# Substitutions in a nanobody designed against Allobaculum Prp

The target was the ribosomal-processing cysteine protease Prp from Allobaculum, or possibly one domain of it. The site comprised a helix, neighbouring strands and nearby loops, with both acidic and hydrophobic side chains.

Target sequence: MIRITVDLNQRNDIVSLQITGHADSAPYGKDLVCAGVSAVAITGLNAIDELFPDACDLECSNNRIRAAVRKPNAELQTALLMLATQLRNLAEDSAEYVTMETRQL

Starting binder, a 122-residue nanobody (VHH): QVQLVESGGGSVQAGGSLRLSCAASGSTFGVEPNGWYRQAPGKQRELVAAISALGLTKYADFVKGRFTISRDNAKNTVYLQMNSLKPEDTAVYYCKARRRFTAGEPMKWDYWGQGTQVTVSS

Predicted structure:
């Protein structure tokens, strides 16, 4: 089960995005979903890092992909919303393998 | 495995110019020099300029058009042309590169050069 978590502050701005989960043994098709989610997340974090230097704390490891906002700005919010929307679309298409949760902090 | 080599620092009079260079060598796959930072004594390291792979540039407010960042992709080298230098620009200037994330890669997200001193006299 892949778990996507988006944290919002009281103003409904994205303050963090996190992807966790693993496939211990994947049935056919689950590997494609994991690859799709990973591709979107990893390329998204790379783009955020390039376009908004030092704006986020970024992590990518075998167990977790995470972006946390350090220096907020409106352009970054639009970019994070685009990434979160792409991930939401993937989760809806693959609800058996991917869950997405939005949390109000 | 990745080395960032900075050059071009030194001492100049106020109003002068310097051109900093930073070249990446070693195992550079996915590692691009993309920015310059500076640190004056007793202060935190601060962004000076950054350049994206598409050539989009960003500058700190204190630059005010005096510095220009550029990149030579064939040489994996980033430059900082510094004009109209002021005594307040005195600092150690650091080149930064990021390794792009790949699936399964652990942790080393940032690479830094050793720094090059820039000193601007009144």
């Amino acid at each position: 089960m892949i778990r996507i978590t988006v944290d919002l502050n009281q103003r409904n701005d994205i303050v963090s995005l996190q992807i966790t989960g693993h496939a211990d043994s994947a049935p056919y098709g689950k590997d494609l979903v994991c690859a799709g989610v990973s591709a979107v997340a990893i390329t998204g974090l790379n783009a955020i890092d390039e376009l908004f230097p030092d704006a986020c704390d970024l992590e990518c490891s075998n167990n977790r992909i995470r972006a946390a906002v350090r220096k907020p700005n409106a352009e970054l919010q639009t970019a994070l919303l685009m990434l979160a929307t792409q991930l939401r679309n993937l989760a809806e298409d693959s609800a058996e393998y991917v869950t997405m949760e939005t949390r109000q902090l | 495995q990745v080395q960032l080599v900075e050059s071009g620092g030194g001492s100049v009079q106020a109003g002068g110019s310097l051109r900093l260079s930073c070249a990446a060598s070693g195992s550079t796959f996915g590692v691009e020099p993309n920015g310059w930072y500076r640190q004056a004594p007793g202060k935190q390291r601060e962004l000076v300029a950054a350049i994206s792979a598409l050539g989009l540039t960003k500058y700190a407010d204190f630059v005010k058009g005096r510095f220009t960042i550029s990149r030579d992709n064939a040489k994996n080298t980033v430059y900082l042309q510094m004009n109209s230098l002021k005594p307040e620009d005195t600092a150690v200037y650091y080149c930064k590169a990021r390794r792009r994330f790949t699936a399964g890669e652990p942790m080393k997200w940032d690479y830094w050069g050793q720094g090059t001193q820039v000193t601007v006299s009144s």

All structures and binding outcomes came from computation, not measurement. Residues were numbered sequentially along each chain, without an antibody numbering scheme. Each variant was made from, and compared with, the best design so far, termed the parent sequence. The starting binder could not be placed reliably on the target.

## 1. K to N at position 58

Taken alone, this CDR2 substitution was predicted to give tighter binding than the parent sequence. A defined binding mode emerged, in which binder N58 lay against target P53 and hydrogen-bonded to its backbone. A short amide plausibly suited this loop carbonyl better than a long, flexible lysine. N58 was carried forward.

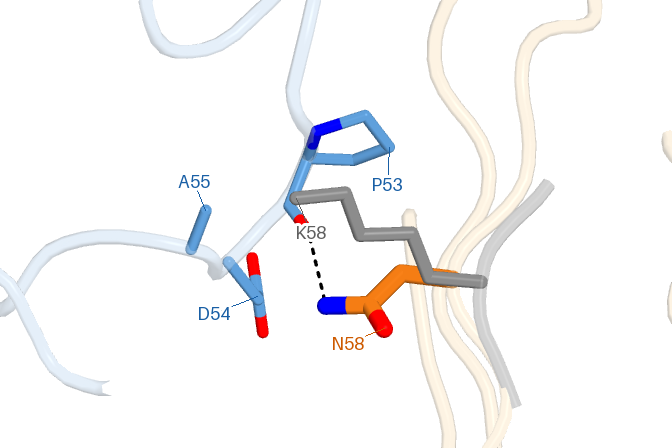
K to N at binder position 58 near target P53, D54 and A55, with the old binder laid onto the new pose (old side chain gray, new orange, target residues blue). Throughout, dashed lines are the polar contacts of just the one model drawn; some don't hold up in repeat predictions, and the text doesn't count them.

## 2. I to L at position 51 and S to K at position 52

With these CDR2 substitutions in place, the binder was expected to bind far worse. Binder I51 had only grazed target P53, whereas S52 had rested on target E50 and P53 and hydrogen-bonded to the E50 backbone. The variant had no dependable pose. Lysine may have been too long for the serine's place, although the substitutions were not separated. Both were discarded.

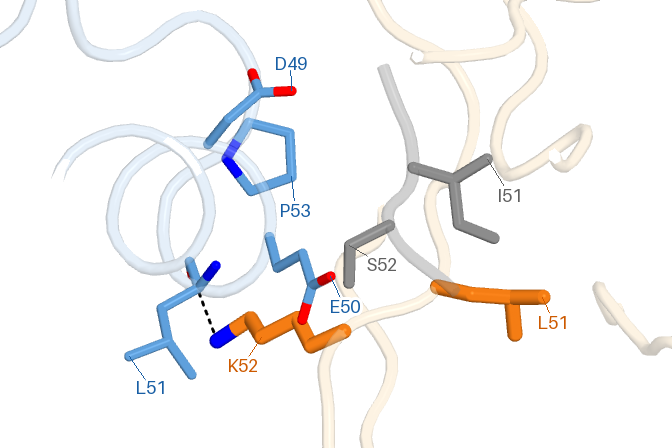
I to L at binder position 51 and S to K at 52, near target D49, E50, L51 and P53.

## 3. N to W at position 34 and A to P at position 50

Introducing this pair lowered predicted binding. In CDR1, W34 lost the asparagine's hydrogen bond to target D54. In CDR2, P50 kept only the first of the alanine's contacts with target P53 and D54. The pose shifted, adding a salt bridge from binder K108 to target D49 but breaking hydrogen bonds from binder Y37 to target R70 and binder S52 to target E50. Either larger residue might have displaced the binder, and neither was kept.

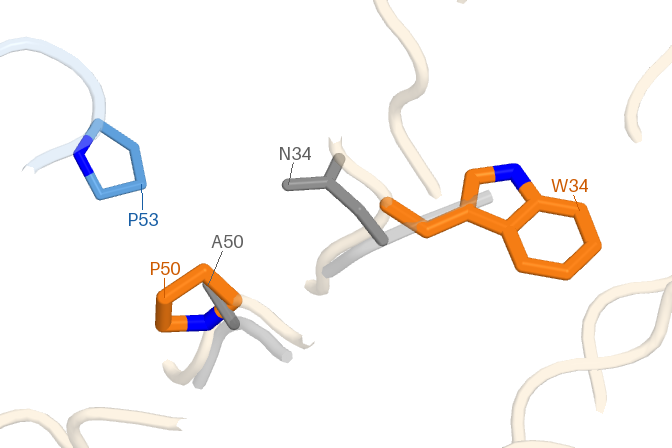
N to W at binder position 34 and A to P at 50 near target P53, with the old binder laid onto the new pose.

## 4. L to P at position 54

The computed effect on binding was neutral. The CDR2 leucine had only brushed target E50, and proline sat more fully against it. Binder L47 and W109 also gained contacts with target D54 and L45, respectively. This additional packing brought no evident advantage, and the parent sequence was retained.

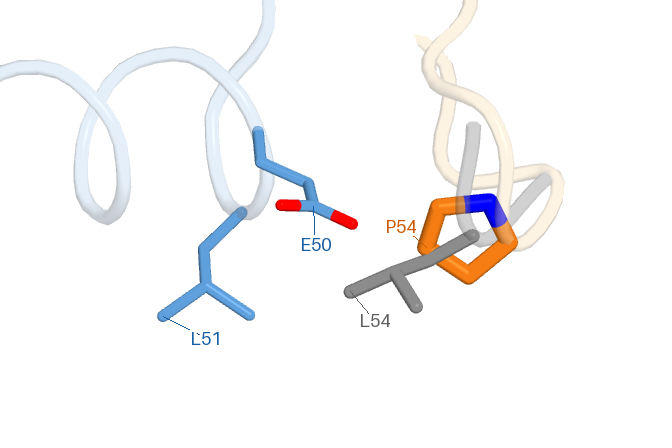
L to P at binder position 54, near target E50 and L51.

## 5. A to I at position 103 and P to E at position 106

Modelled binding remained comparable after these CDR3 substitutions. The original residues had made only marginal contact. Binder I103 now packed against target A39 and I42, while E106 met target S61 and N62 and hydrogen-bonded to N62. The backbone of binder A53 and L54 also bonded to target E50. Binder F101 lost contact with target L45, which may have offset these additions. Neither substitution was adopted.

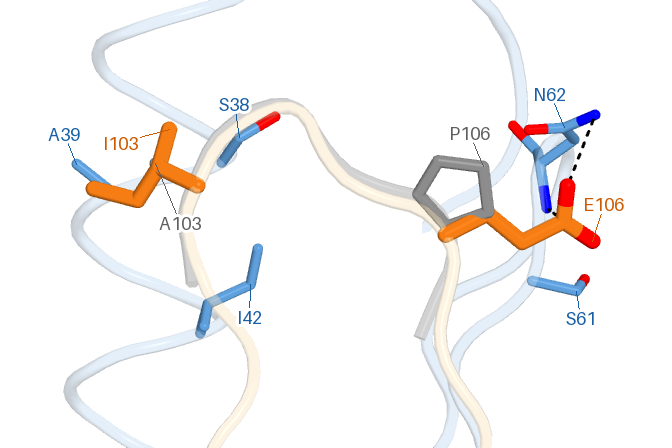
A to I at binder position 103 and P to E at 106, near target S38, A39, I42, S61 and N62.

## 6. F to L at position 101 and W to L at position 109

Following these CDR3 substitutions, the binder was predicted to bind far more tightly. Binder L101 gave up the phenylalanine's contacts with target I42 and L58, but kept L45, C60 and a backbone hydrogen bond to N46. Binder L109 lay along target L58, E59 and C60, where tryptophan had reached only L58.

Binder R98 also gained a salt bridge to target D54, a hydrogen bond to the C56 backbone and packing against L58. Smaller aliphatic side chains may have let CDR3 settle along the target strand. The leucines were not tested singly, and both were carried forward.

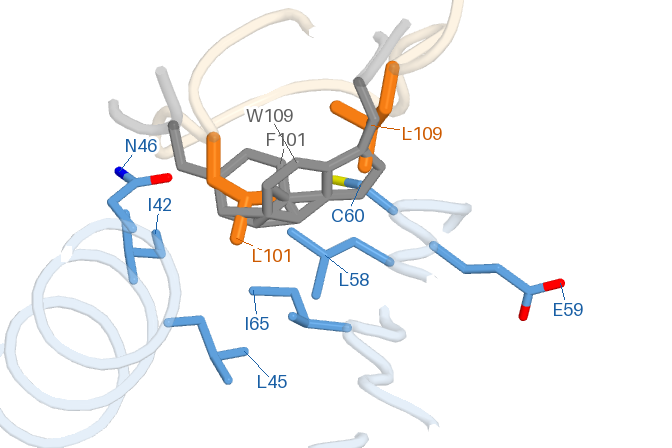
F to L at binder position 101 and W to L at 109, near target I42, L45, N46, L58, E59, C60 and I65.

## 7. A to V at position 50

On its own, this variant was predicted to bind far less tightly than the parent sequence. Like proline earlier, valine touched target P53 but lost the alanine's contact with D54. Binder N34 lost its hydrogen bond to target D54, and framework residue Y37 disengaged from target R70. The position appeared to have little room beyond a methyl group, and A50 was retained.

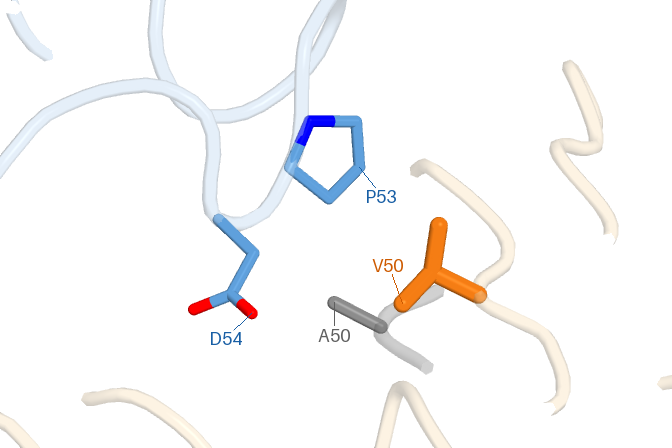
A to V at binder position 50, near target P53 and D54.

## 8. A to D at position 53 and L to F at position 109

With both in place, the binder was expected to bind worse. Binder A53 had made no stable contact, and aspartate put a negative charge near target E50. Binder F109 lost the leucine's contacts with target L58, E59 and C60, while binder R98 lost its hold on target C56 and L58. Charge repulsion, a poorly fitting ring or both could have been responsible. The pair was discarded.

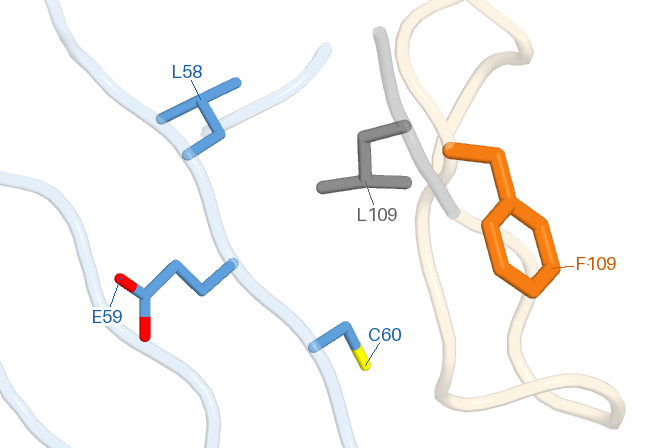
L to F at binder position 109, near target L58, E59 and C60.

## 9. N to T at position 58

Introducing threonine sharply lowered predicted binding. It still rested on target P53 but did not reproduce the asparagine's hydrogen bond to the backbone. Binder N34 and Y37 also lost their bonds to target D54 and R70. The shorter, branched side chain probably could not reach the carbonyl, and N58 was retained.

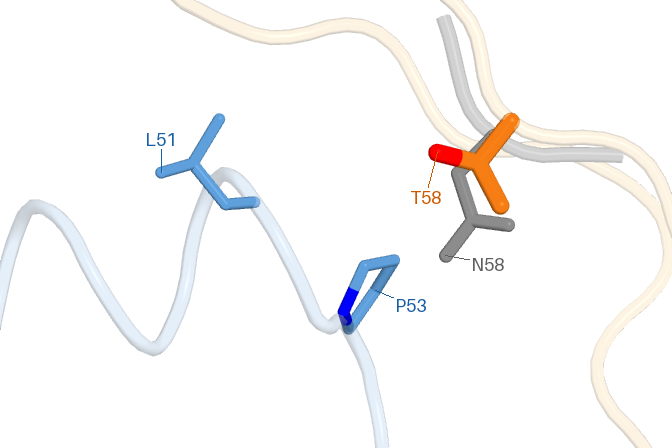
N to T at binder position 58 near target L51 and P53, with the old binder laid onto the new pose.

## 10. R to M at position 98

The computed effect was a large reduction in binding. In CDR3, R98 had formed salt bridges with target D49 and D54, hydrogen-bonded to the C56 backbone and packed against L58. With methionine, no reliable complex was obtained. A long hydrophobic chain apparently could not replace the charged group in this acidic region, and R98 was kept.

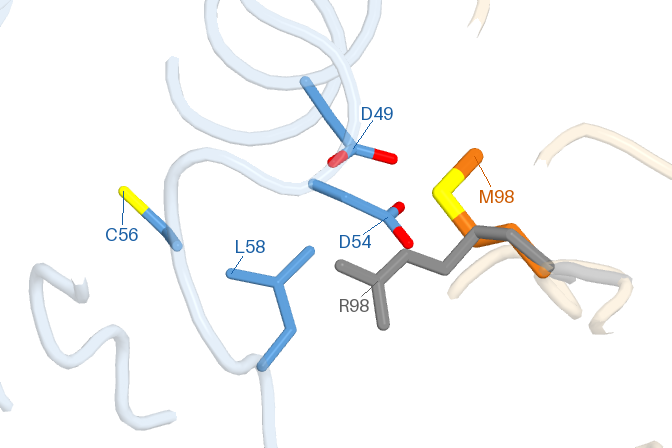
R to M at binder position 98 near target D49, D54, C56 and L58, with the variant laid onto the earlier design's pose.

## 11. S to A at position 52

Modelled binding deteriorated greatly after this substitution. Alanine still touched target E50 but lost the serine's hydrogen bond to that backbone and its contact with P53. The pose shifted, and binder N34 and Y37 released target D54 and R70. Together with the lysine-containing variant, this suggested a need for a small hydrogen-bond donor. S52 was retained.

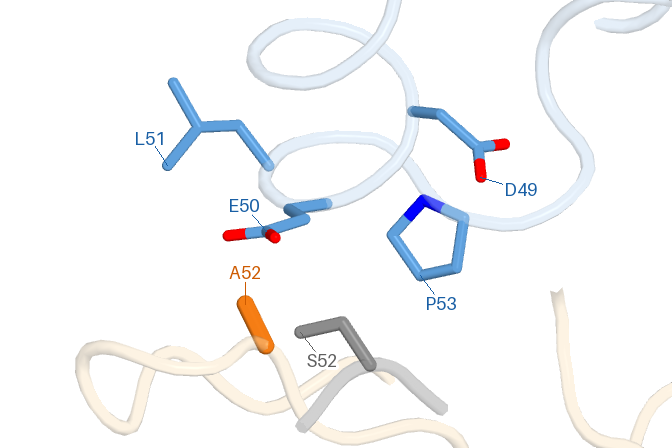
S to A at binder position 52, near target D49, E50, L51 and P53.

## 12. N to Y at position 58

Following this substitution, the binder was predicted to bind far less tightly. Tyrosine packed against target P53 without bonding to its backbone. Binder Y37 and L47 gained contact with target D54, but the bonds from binder N34 to target D54 and binder Y37 to target R70 were lost. Lysine, threonine and tyrosine thus all appeared to lack the asparagine's hydrogen-bonding geometry, and N58 stayed.

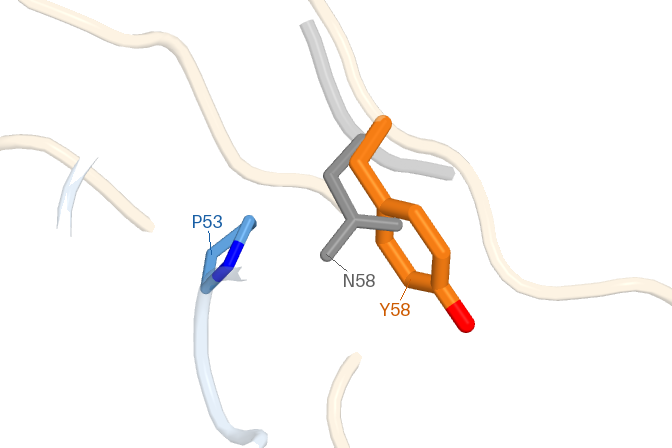
N to Y at binder position 58 near target P53, with the old binder laid onto the new pose.

## 13. A to K at position 53 and E to T at position 105

This variant was predicted to bind about as tightly as the parent sequence. Binder K53, like alanine, made no lasting contact, so its charge found no partner in target E50. In CDR3, T105 lost the glutamate's slight contact with target C60. Binder N34 and A50 lost contact with target D54, while binder Y37 gained it. Both substituted positions seemed peripheral, and neither substitution was kept.

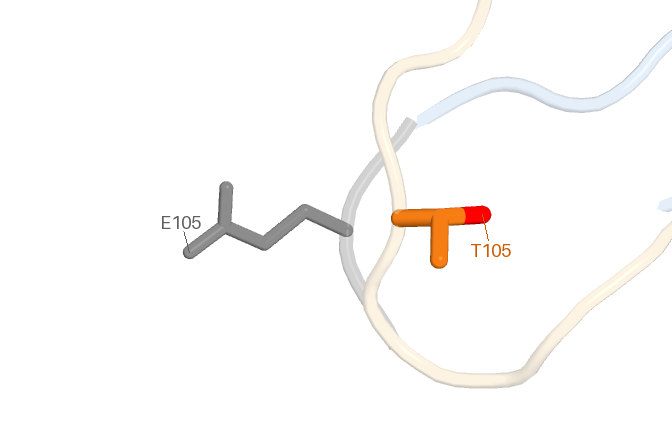
E to T at binder position 105, with no target residue close enough to be drawn.

## 14. N to M at position 34

With methionine in place, the binder was expected to bind about equally well. The asparagine's hydrogen bond to target D54 disappeared, as did the salt bridge from binder R98 to D54. Binder P33 gained packing against target D49 and P53, perhaps compensating. The N34 bond therefore seemed dispensable, and its loss alone was unlikely to explain the earlier declines. The parent sequence was retained.

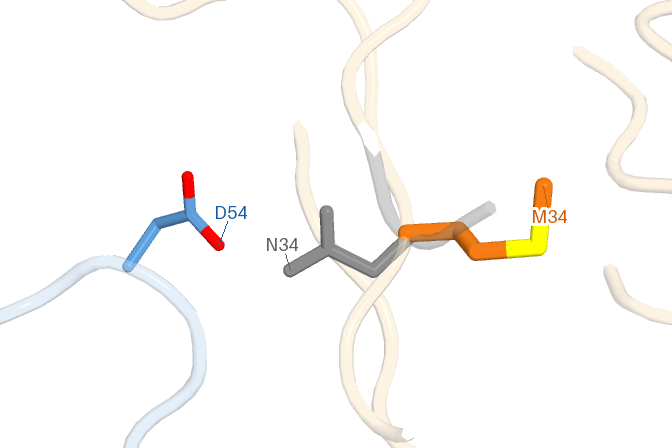
N to M at binder position 34, near target D54.

## 15. L to H at position 56 and L to M at position 101

Introducing this pair raised predicted binding. In CDR2, H56 kept the leucine's contact with target L51, added P53 and hydrogen-bonded to both the side chain and backbone of E50. Binder S52 and the backbone of A53 and L54 also gained bonds to target E50.

In CDR3, M101 preserved the leucine's contacts and added packing against target I42 and N46. Histidine plausibly supplied polar partners for the glutamate, while flexible methionine reached further along the helix. Their contributions were not separated, and both were carried forward.

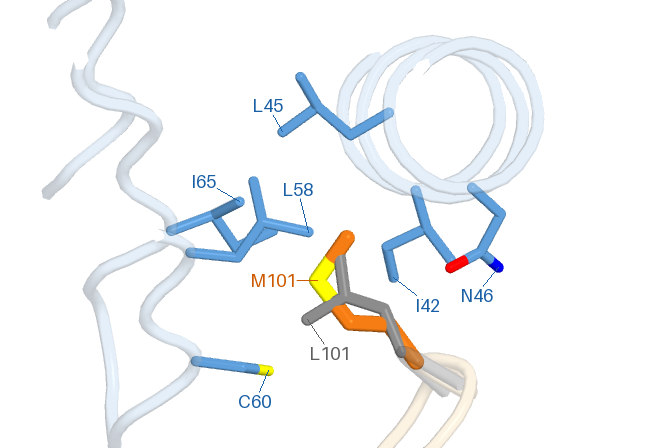
L to M at binder position 101, near target I42, L45, N46, L58, C60 and I65.

## 16. E to N at position 32

The computed effect on binding was neutral. Neither residue at this CDR1 position made a persistent contact with the target. Removing a negative charge here appeared to matter little despite the acidic site, and E32 was retained.

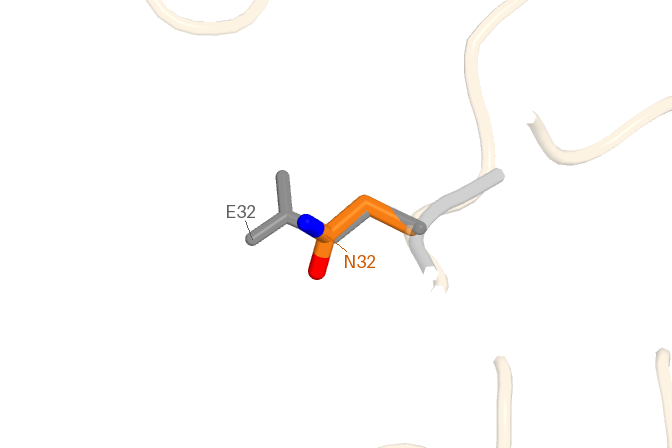
E to N at binder position 32, with no target residue close enough to be drawn.

## The best design and the preferences of the target

Variant 15 was the best design overall, differing from the start by H56, N58, M101 and L109. It had a confidently modelled interface and was predicted to bind far better than the starting binder.

Final sequence: QVQLVESGGGSVQAGGSLRLSCAASGSTFGVEPNGWYRQAPGKQRELVAAISALGHTNYADFVKGRFTISRDNAKNTVYLQMNSLKPEDTAVYYCKARRRMTAGEPMKLDYWGQGTQVTVSS

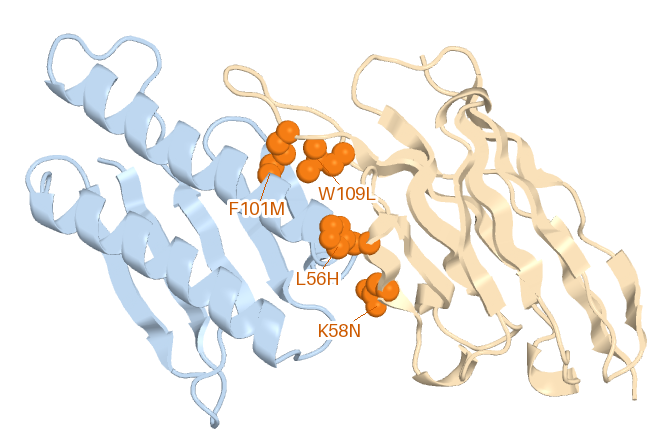
The whole final complex, with the target pale blue, the binder pale orange and side chains that differ from the start as orange spheres.

Around target E50 to D54, the predictions favored a small donor at binder position 52 (serine), a methyl group at 50 (alanine) and a short amide at 58 (asparagine). S52 and N58 both bonded to the target backbone, and H56 added polar contacts with target E50. Binder framework residue Y37 was never substituted, but every variant reported to lose its bond to target R70 was predicted to bind worse.

In CDR3, the predictions favored arginine at 98, facing target D49 and D54. They also favored aliphatic residues at 101 and 109, against the patch formed by target I42, L45, L58 and C60, although this evidence came from paired substitutions. The tested changes at binder positions 32, 34, 54, 103, 105 and 106 offered no computed gain.

The predictions argued against enlarging binder position 50, removing the hydrogen-bonding group at 52, replacing the amide at 58 or neutralizing 98. Less certainly, they also disfavored an aromatic ring at binder position 109 and an acidic side chain beside target E50.